# Nanobody mutations at a helical site on an ARMC9 CTLH-like protein

The target is an ARMC9 CTLH-like domain-containing protein from Mesangiospermae, possibly a single domain of it: MVLITTFSKLEVSILRYYIVQAVQFGRKDKLTEFFGIYGNDLLQSGQDWTPWFAIPYLKNPSLDPQFRVYFSREWFDALHLSFRNFLSEIFNGTHILQQKLCLMF

The starting binder is a nanobody (VHH): QVQLVESGGGLVQAGDSLRLSCAASGRASSSLFMGWFRQAPGKERERVASIFTLVSVTDYADSVKGRFTISRDNAKRTLYLQMNTLKPEDTAVYYCAARRLGSGPYWGQGTQVTVSS

Co-folded model of the target and the binder:
Amino acid sequence: MVLITTFSKLEVSILRYYIVQAVQFGRKDKLTEFFGIYGNDLLQSGQDWTPWFAIPYLKNPSLDPQFRVYFSREWFDALHLSFRNFLSEIFNGTHILQQKLCLMF
Amino acid sequence: QVQLVESGGGLVQAGDSLRLSCAASGRASSSLFMGWFRQAPGKERERVASIFTLVSVTDYADSVKGRFTISRDNAKRTLYLQMNTLKPEDTAVYYCAARRLGSGPYWGQGTQVTVSS
């Protein structure tokens, strides 16, 4: 039960981290691609994804109260730990995937 | 609902190439981890190649490195396995797999690849 709930939240967090990284690296092409591929699934997921579709059109999402937390070091550190714990339980010795999450672009 | 459908298998000669395709639909099409597995008669299913789909990080079994290439066409939601320089020991049923965190894994029906010497 707890692991299943944690993994569902981890998936959402990884997707949101990808969006944030694309914003920070100025990769609007990756944002457009991302929402084109995943948009319908996100809308059906039961998570609140609606504000995230607006991110490509925001001037500075890092200052927007809805998104500011996702640009914080604290949020990233929690995600990084959760992903490492997941990989340790499922895929022993996957440190390279953890580094790739950090260096997506 | 969730579906992975493989195609592209067949009978070929050693040294030939084949490209396998896996059409993903439903929730499987949004999986962060996808891969190809194979199972030869009398052997355990083994991982052949995997991909972390967001940034296209790939990993391969040692036995296929340099010969096989996994890739995904995001627009078509299709996973590929390009198999070059095929050997008789590559003979197996090849399965597409996808993993959503919190659900799955999802498996295709498999496609037979037979490599004759």

Residues are numbered sequentially along each chain, not by an antibody scheme. The site is largely helical and hydrophobic. Target L15, Y18, F34 and Y38 form one patch, and F83, F86, L87, I90 and F91 another. The target also presents the acidic E11 and D41, an N-terminal loop, and a C-terminal stretch from I96 to M104.

All structures and effects on binding are computational predictions, not measurements. Each trial is made from, and compared with, the best design so far, called the working design.

## CDR2 and CDR3 at the F83–F91 helix

Trial 1 introduces F52W in CDR2, where the phenylalanine only grazes target I14. The variant underperforms the starting design in silico and is dropped. The tryptophan reaches target F83, L87 and L101, so added contact alone is not enough. Its larger ring may be awkward to accommodate.

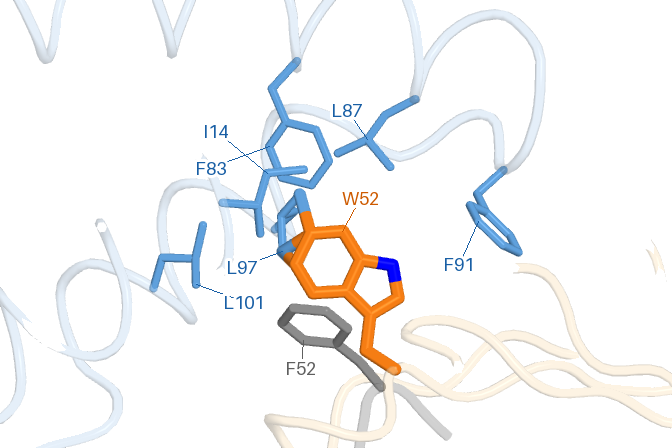
F52W near target I14, F83, L87 and L101, with the old side chain gray, the new one orange and target residues blue. Each close-up shows one of several predicted models, with close polar atoms joined by dashes; the description keeps to bonds found in a majority of the models.

Trial 2 combines V57A, R99W and L101A. In CDR2, V57 rests against target K100. In CDR3, R99 has no steady partner, while L101 contacts target F7, L10, E11 and F86 and hydrogen-bonds to E11 through its backbone. This combination outperforms the start in silico by a wide margin and becomes the working design.

W99 lies against target F7, F86, I90 and F91, A57 still meets K100, and A101 keeps the backbone bond. Placing an aromatic ring on a hydrophobic surface plausibly helps, but no mutation can be credited separately.

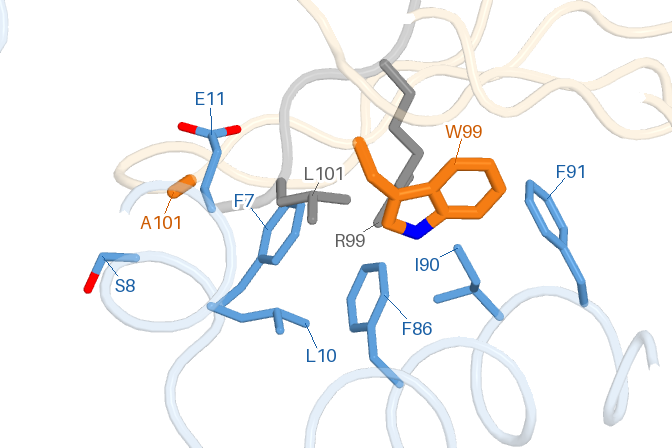
L101A and R99W with target F7, E11, F86, I90 and F91.

## CDR1 and CDR2 across the hydrophobic patches

Trial 3 makes F33L, F52I and T58Y. In CDR1, F33 contacts target F7, I14 and the F83–F91 patch. F52 now meets target I14, F83 and M104, and T58 brushes I96 and L97. In silico, the variant greatly underperforms the working design. The binder shifts, with L33 retaining only target F7, I52 making marginal contact and Y58 finding no stable partner. Removing both aromatic rings may leave this surface poorly filled.

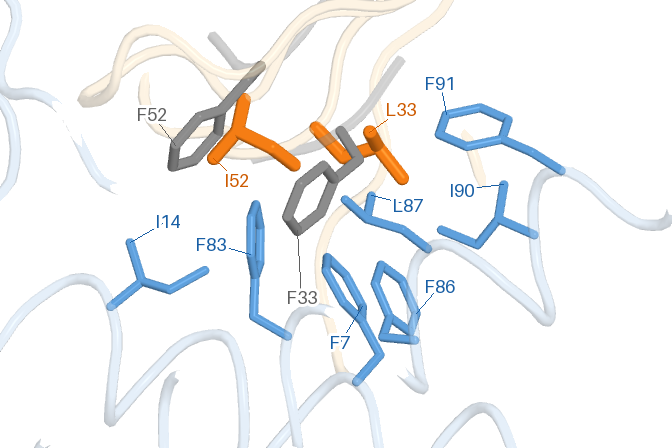
F33L and F52I with target F7, I14, F83, F86 and L87.

Trial 4 brings together S30D, F33W and L54P. S30 lightly touches target D41, F33 covers the F83–F91 patch, and L54 of CDR2 nestles among target L15, Y18, F34 and Y38. The result underperforms severely in silico, and no reliable binding geometry is predicted. An acid near target D41, a bulkier ring and a proline-constrained loop are all possible causes.

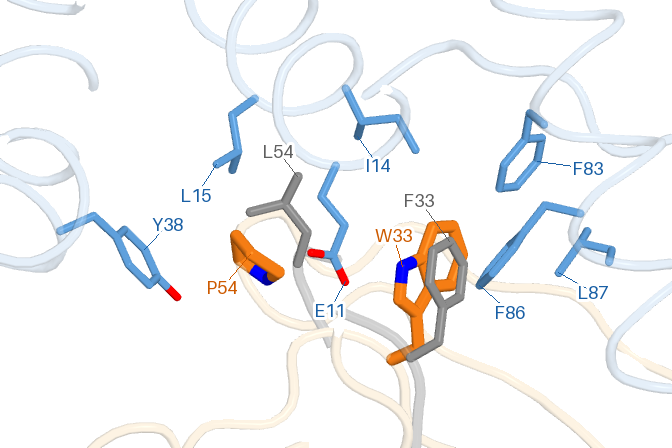
F33W and L54P with target I14, L15, Y38, F83 and F86.

Trial 5 changes that same leucine alone, through L54T. This variant also underperforms heavily in silico and cannot be placed on the target with confidence. Threonine is shorter, β-branched and polar, so it probably cannot fill the hydrophobic space among target L15, Y18, F34 and Y38.

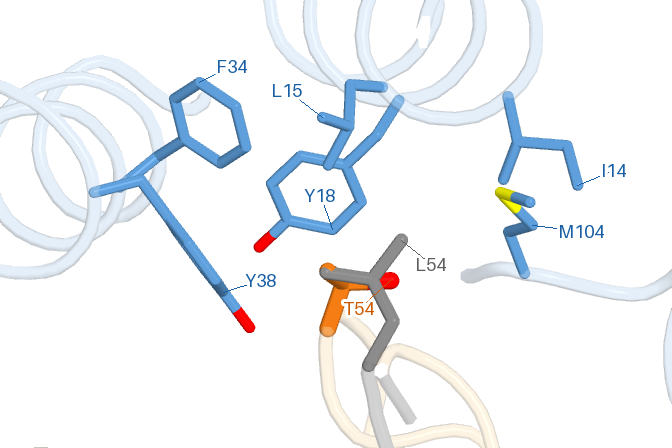
L54T among target L15, Y18, F34 and Y38.

## CDR2 and the edges of the site

Trial 6 makes D59E in CDR2, where the aspartate lies against target T94 and I96. The mutation outperforms the working design in silico and is carried forward. E59 retains only the I96 contact. Elsewhere, binder R27 gains a hydrogen bond to the backbone of target I4, and S30 and R100 reach target F7, while L32 loses target L15 and W99 loses F86. The longer acid may let the binder settle differently, although its own contacts do not explain the gain.

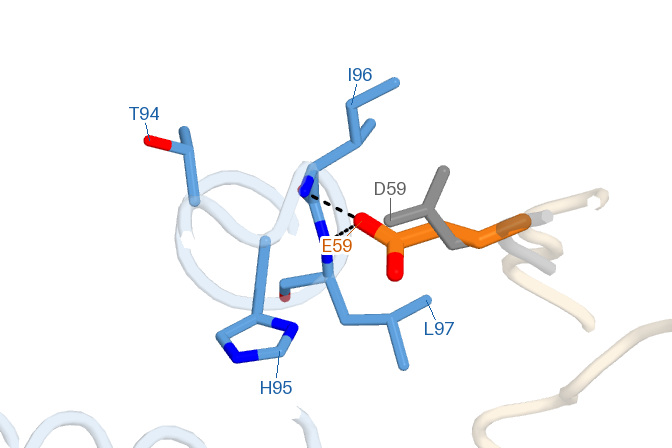
D59E beside target T94, H95, I96 and L97.

Trial 7 enlarges side chains with L32F, F52W and L54F. L32 touches target E11 and I14, F52 touches I14, F83 and M104, and L54 occupies its usual patch. The variant underperforms by a large margin in silico. The binder moves: F32 meets target L15 and Y38, W52 extends to F7, L10 and F86, and F54 lacks the leucine's contact with L15. Binder R27 also leaves target I4. The combined bulk may force a less favorable fit.

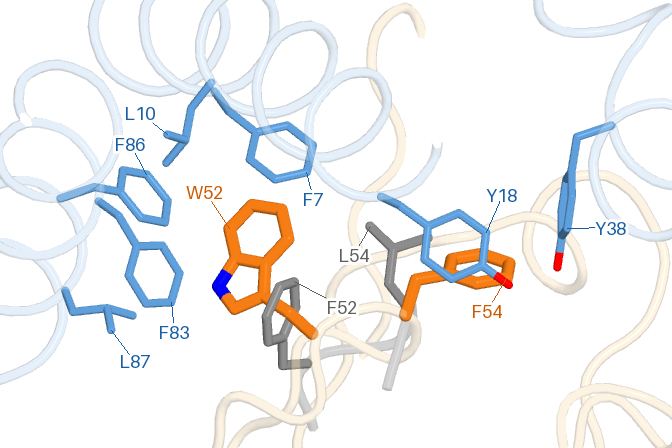
F52W and L54F with target F7, L10, Y18, Y38, F83 and F86.

Trial 8 tests R100Q in CDR3. The arginine forms a salt bridge with target E11, hydrogen-bonds to the T6 backbone and leans on F7. Performance in silico is about unchanged, and R100 stays. Glutamine only skims target T6 and E11, and the hydrogen bonds from binder R27 and A101 disappear too. These polar contacts seem to contribute little overall, perhaps because water competes for them.

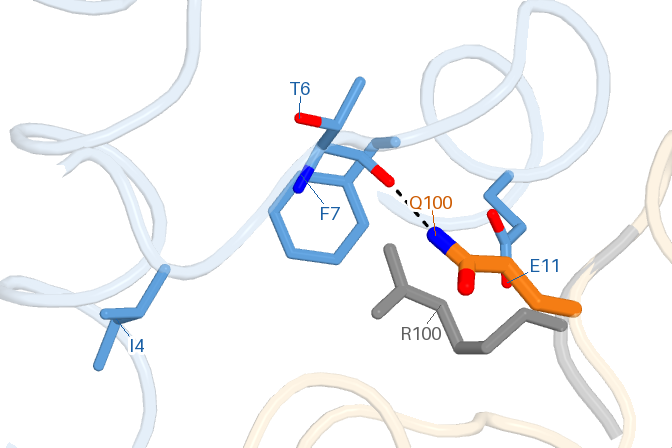
R100Q with target I4, T6, F7 and E11.

Trial 9 combines R27W, L54Y and E59P. R27 bonds to the backbone of target I4, L54 sits among L15, Y18, F34 and Y38, and E59 touches I96. The combination greatly underperforms in silico, leaving no dependable model of the complex. Replacing L54 is a reasonable suspect given trial 5, but the proline or the loss of R27 could also contribute.

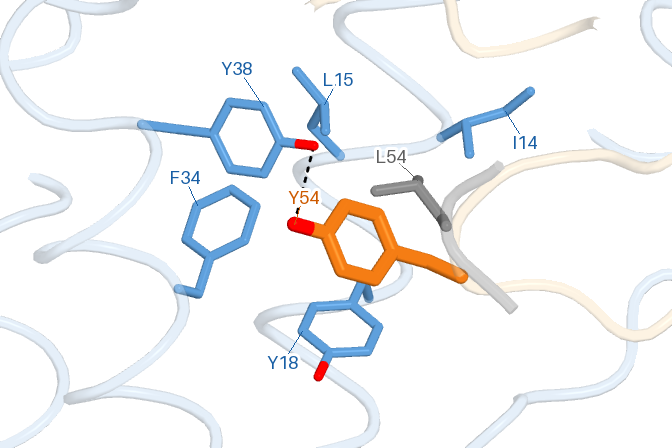
L54Y with target I14, L15, Y18, F34 and Y38.

Trial 10 makes R27W, V55M and E59Y. R27 and E59 start with the same partners as above, and V55 contacts target Y18, K100 and M104. This variant underperforms the working design in silico. Y59 reaches target F91 and hydrogen-bonds to N92, while binder R47 and S50 gain bonds to the nearby target backbone. However, W27 makes only faint contact, M55 loses target Y18, L54 loses L15 and W99 loses F91. The new polar bonds may not repay the lost hydrophobic packing.

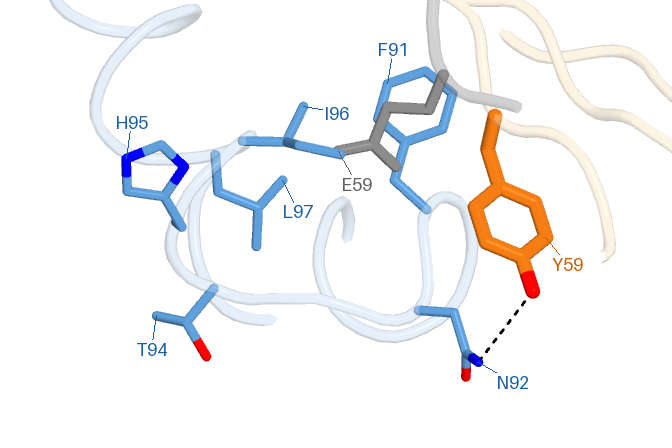
E59Y with target F91, N92, T94 and I96.

## CDR1 against the F83–F91 helix

Trial 11 isolates F33L. At this stage, the phenylalanine contacts target F83, F86, L87 and I90. The variant performs on a par with the working design in silico and is not adopted. Leucine keeps target F86 and L87, suggesting that an aromatic ring is dispensable here. The large loss in trial 3 therefore probably involves its other mutations or their combination, though the background differs.

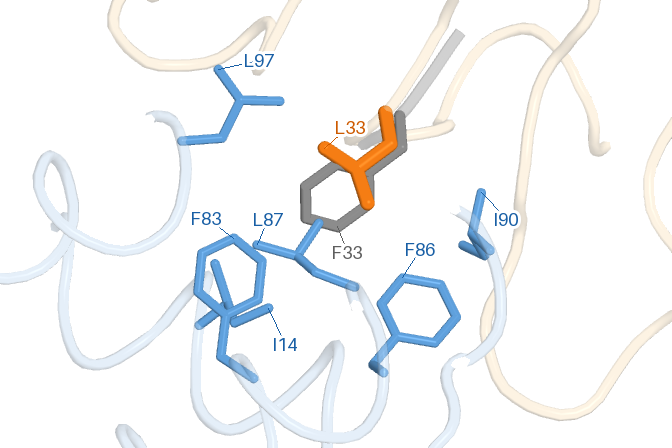
F33L against target F83, F86, L87 and I90.

Trial 12 replaces the same phenylalanine through F33I. In silico it outperforms the working design, and I33 is carried forward. Isoleucine contacts target F83, L87 and F91, while framework A75 gains target I37 and V55 loses K100. Because leucine is the same size and brings no gain, the β-branched shape of isoleucine is the likely advantage.

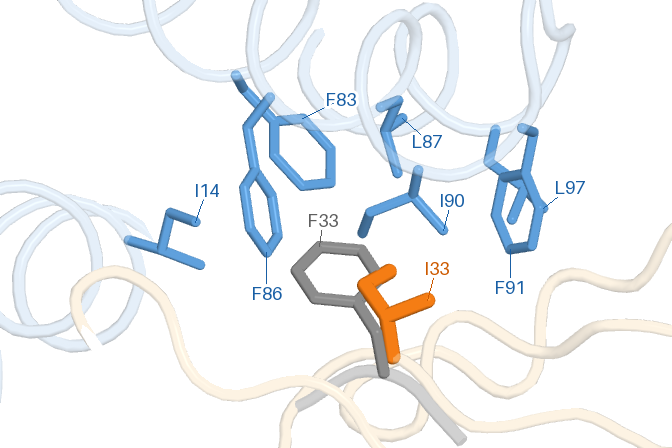
F33I against target F83, F86, L87, I90 and F91.

## The target's N-terminal loop and helices

Trial 13 introduces A101N in CDR3. The alanine touches target L10, E11 and F86, and its backbone hydrogen-bonds to S8 and E11. The mutation underperforms sharply in silico. Asparagine preserves most of these contacts but loses the bond to target S8, and binder A75, R77 and R100 lose target I37, Y38 and F7, respectively. Altered seating may contribute, but these modest changes do not fully explain so large a drop.

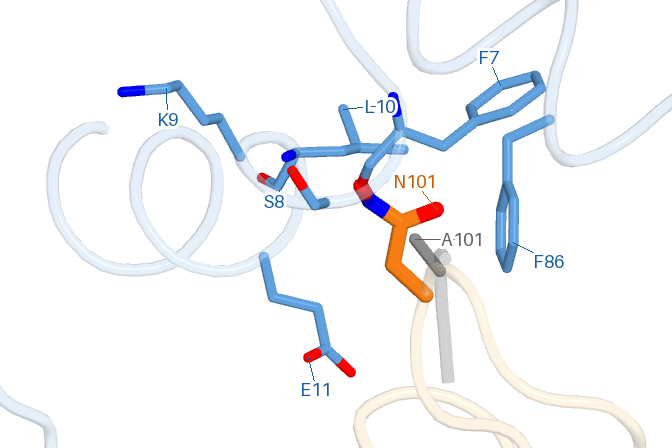
A101N with target S8, L10, E11 and F86.

Trial 14 makes L54G, removing the side chain held among target L15, Y18, F34 and Y38. The variant underperforms the working design in silico by a wide margin. Glycine merely brushes target E33, I37 and Y38. Binder L32 and T53 pick up target Y38, but I33 loses F83 and L87, and F52 loses I14. L54 thus appears to be an anchor that also positions other binder residues.

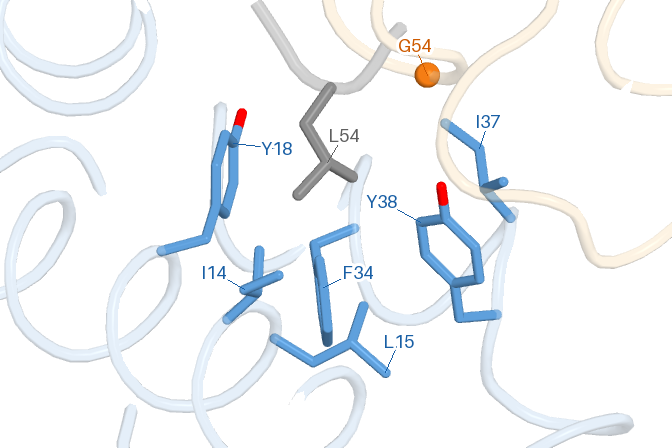
L54G with target L15, Y18, F34, I37 and Y38.

Trial 15 tests R27K in CDR1, where the arginine now rests on target I4 and hydrogen-bonds to the T6 backbone. The two designs are comparable in silico, so R27 remains. Lysine scarcely reaches target I4 and lacks the bond, while binder V55 regains target K100. This peripheral hydrogen bond appears dispensable.

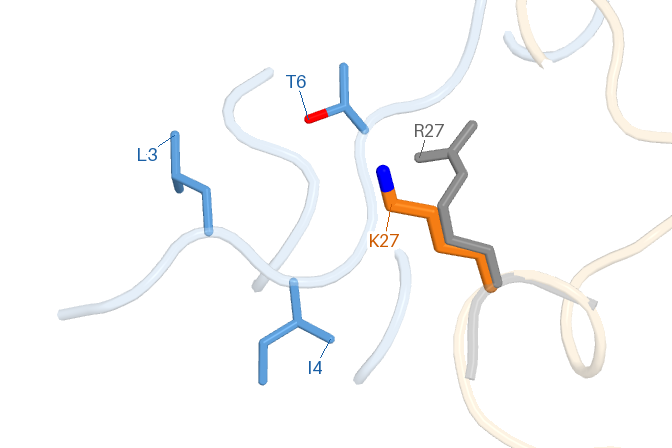
R27K beside target L3, I4 and T6.

## The target's C-terminal region

Trial 16 combines V55P, T58S and W99R. V55 contacts target Y18 and M104, T58 grazes I96 and L97, and W99 covers I90 and F91. The variant underperforms severely in silico, and its position on the target is uncertain. Returning a charged arginine to a hydrophobic surface is a plausible cause, consistent with trial 2, but a proline next to L54 could equally distort CDR2.

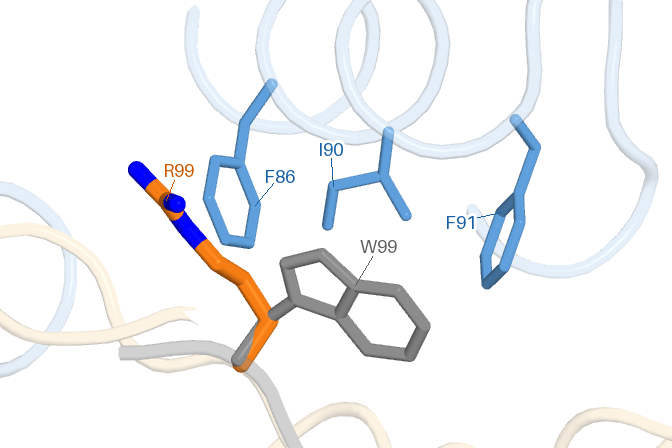
W99R laid onto the working design's pose, with target F86, I90 and F91.

Trial 17 reverses a charge with E59R, where the glutamate touches target I96. In silico, this mutation greatly underperforms the working design. Arginine still touches I96, but binder I33 trades target F83 for F86, and framework R47 and A75 lose target F91 and I37. The position may prefer an acid, possibly because target K100 lies on the adjoining helical turn, although no salt bridge is seen.

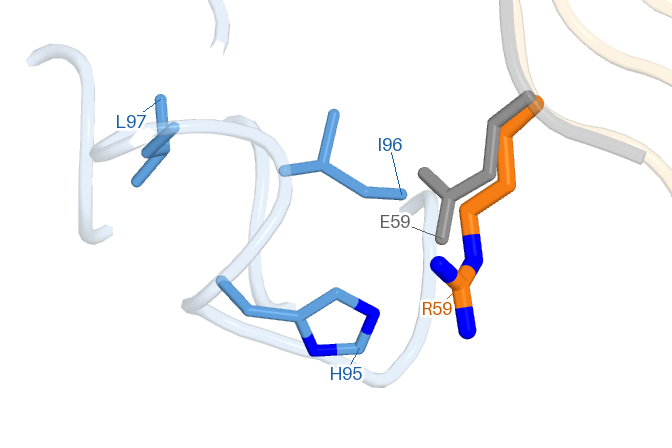
E59R beside target H95, I96 and L97.

## CDR3 beside target S8 and E11

Trial 18 makes A101D, replacing the alanine that contacts target L10, E11 and F86 and bonds through its backbone to S8 and E11. The variant roughly matches the working design in silico, and A101 is kept. Aspartate retains the packing and the backbone bond to target E11, and also hydrogen-bonds to S8. As aspartate and asparagine are similar in size, bulk alone cannot explain trial 13. Keeping a bond to target S8 may be what separates them.

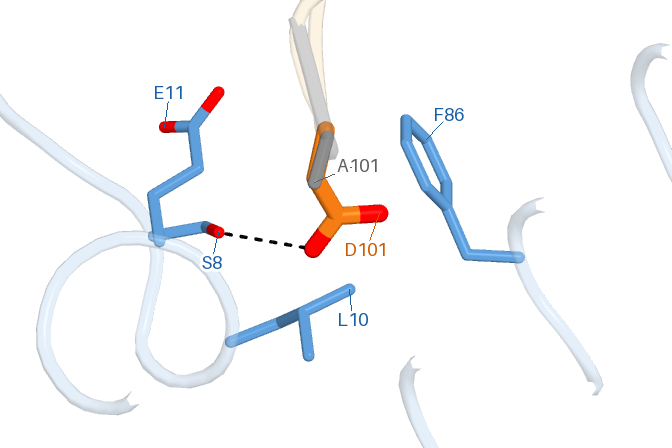
A101D with target S8, L10, E11 and F86.

## The whole interface

The best design overall is that of trial 12. It carries F33I, V57A, D59E, R99W and L101A, and far outperforms the starting design in silico, with a confidently predicted interface.

Its sequence is: QVQLVESGGGLVQAGDSLRLSCAASGRASSSLIMGWFRQAPGKERERVASIFTLVSATEYADSVKGRFTISRDNAKRTLYLQMNTLKPEDTAVYYCAAWRAGSGPYWGQGTQVTVSS

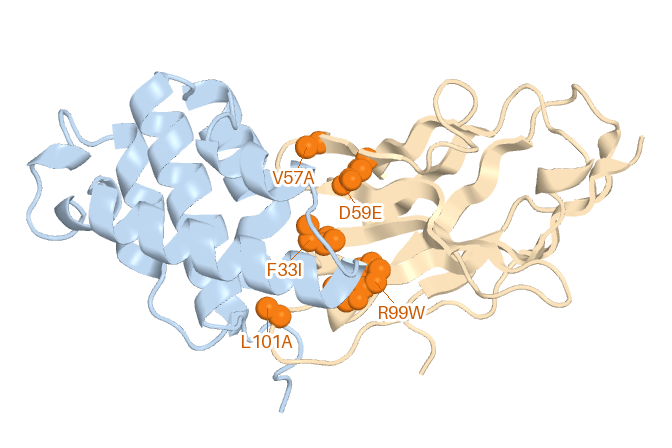
The final complex, with the target pale blue, the binder pale orange and side chains that differ from the start as orange spheres.

The predictions favor a binder that covers both hydrophobic patches with side chains of suitable shape. The clearest preference is for leucine at binder position 54, among target L15, Y18, F34 and Y38. On the F83–F91 patch, isoleucine at binder position 33 is preferred to phenylalanine or leucine, and phenylalanine at 52 to tryptophan. W99 over target I90 and F91 probably helps as well, although it is only tested alongside other mutations.

Around this core, the predictions favor glutamate at binder position 59, and alanine or aspartate at 101, with hydrogen bonds to target S8 and E11. Binder positions 27 and 100 are more forgiving, accepting lysine and glutamine, respectively. They disfavor small or polar replacements for L54, arginine at 59, asparagine at 101, and enlarging several core side chains at once. Proline in CDR2 also warrants caution, since every combination containing one loses a reliable predicted interface.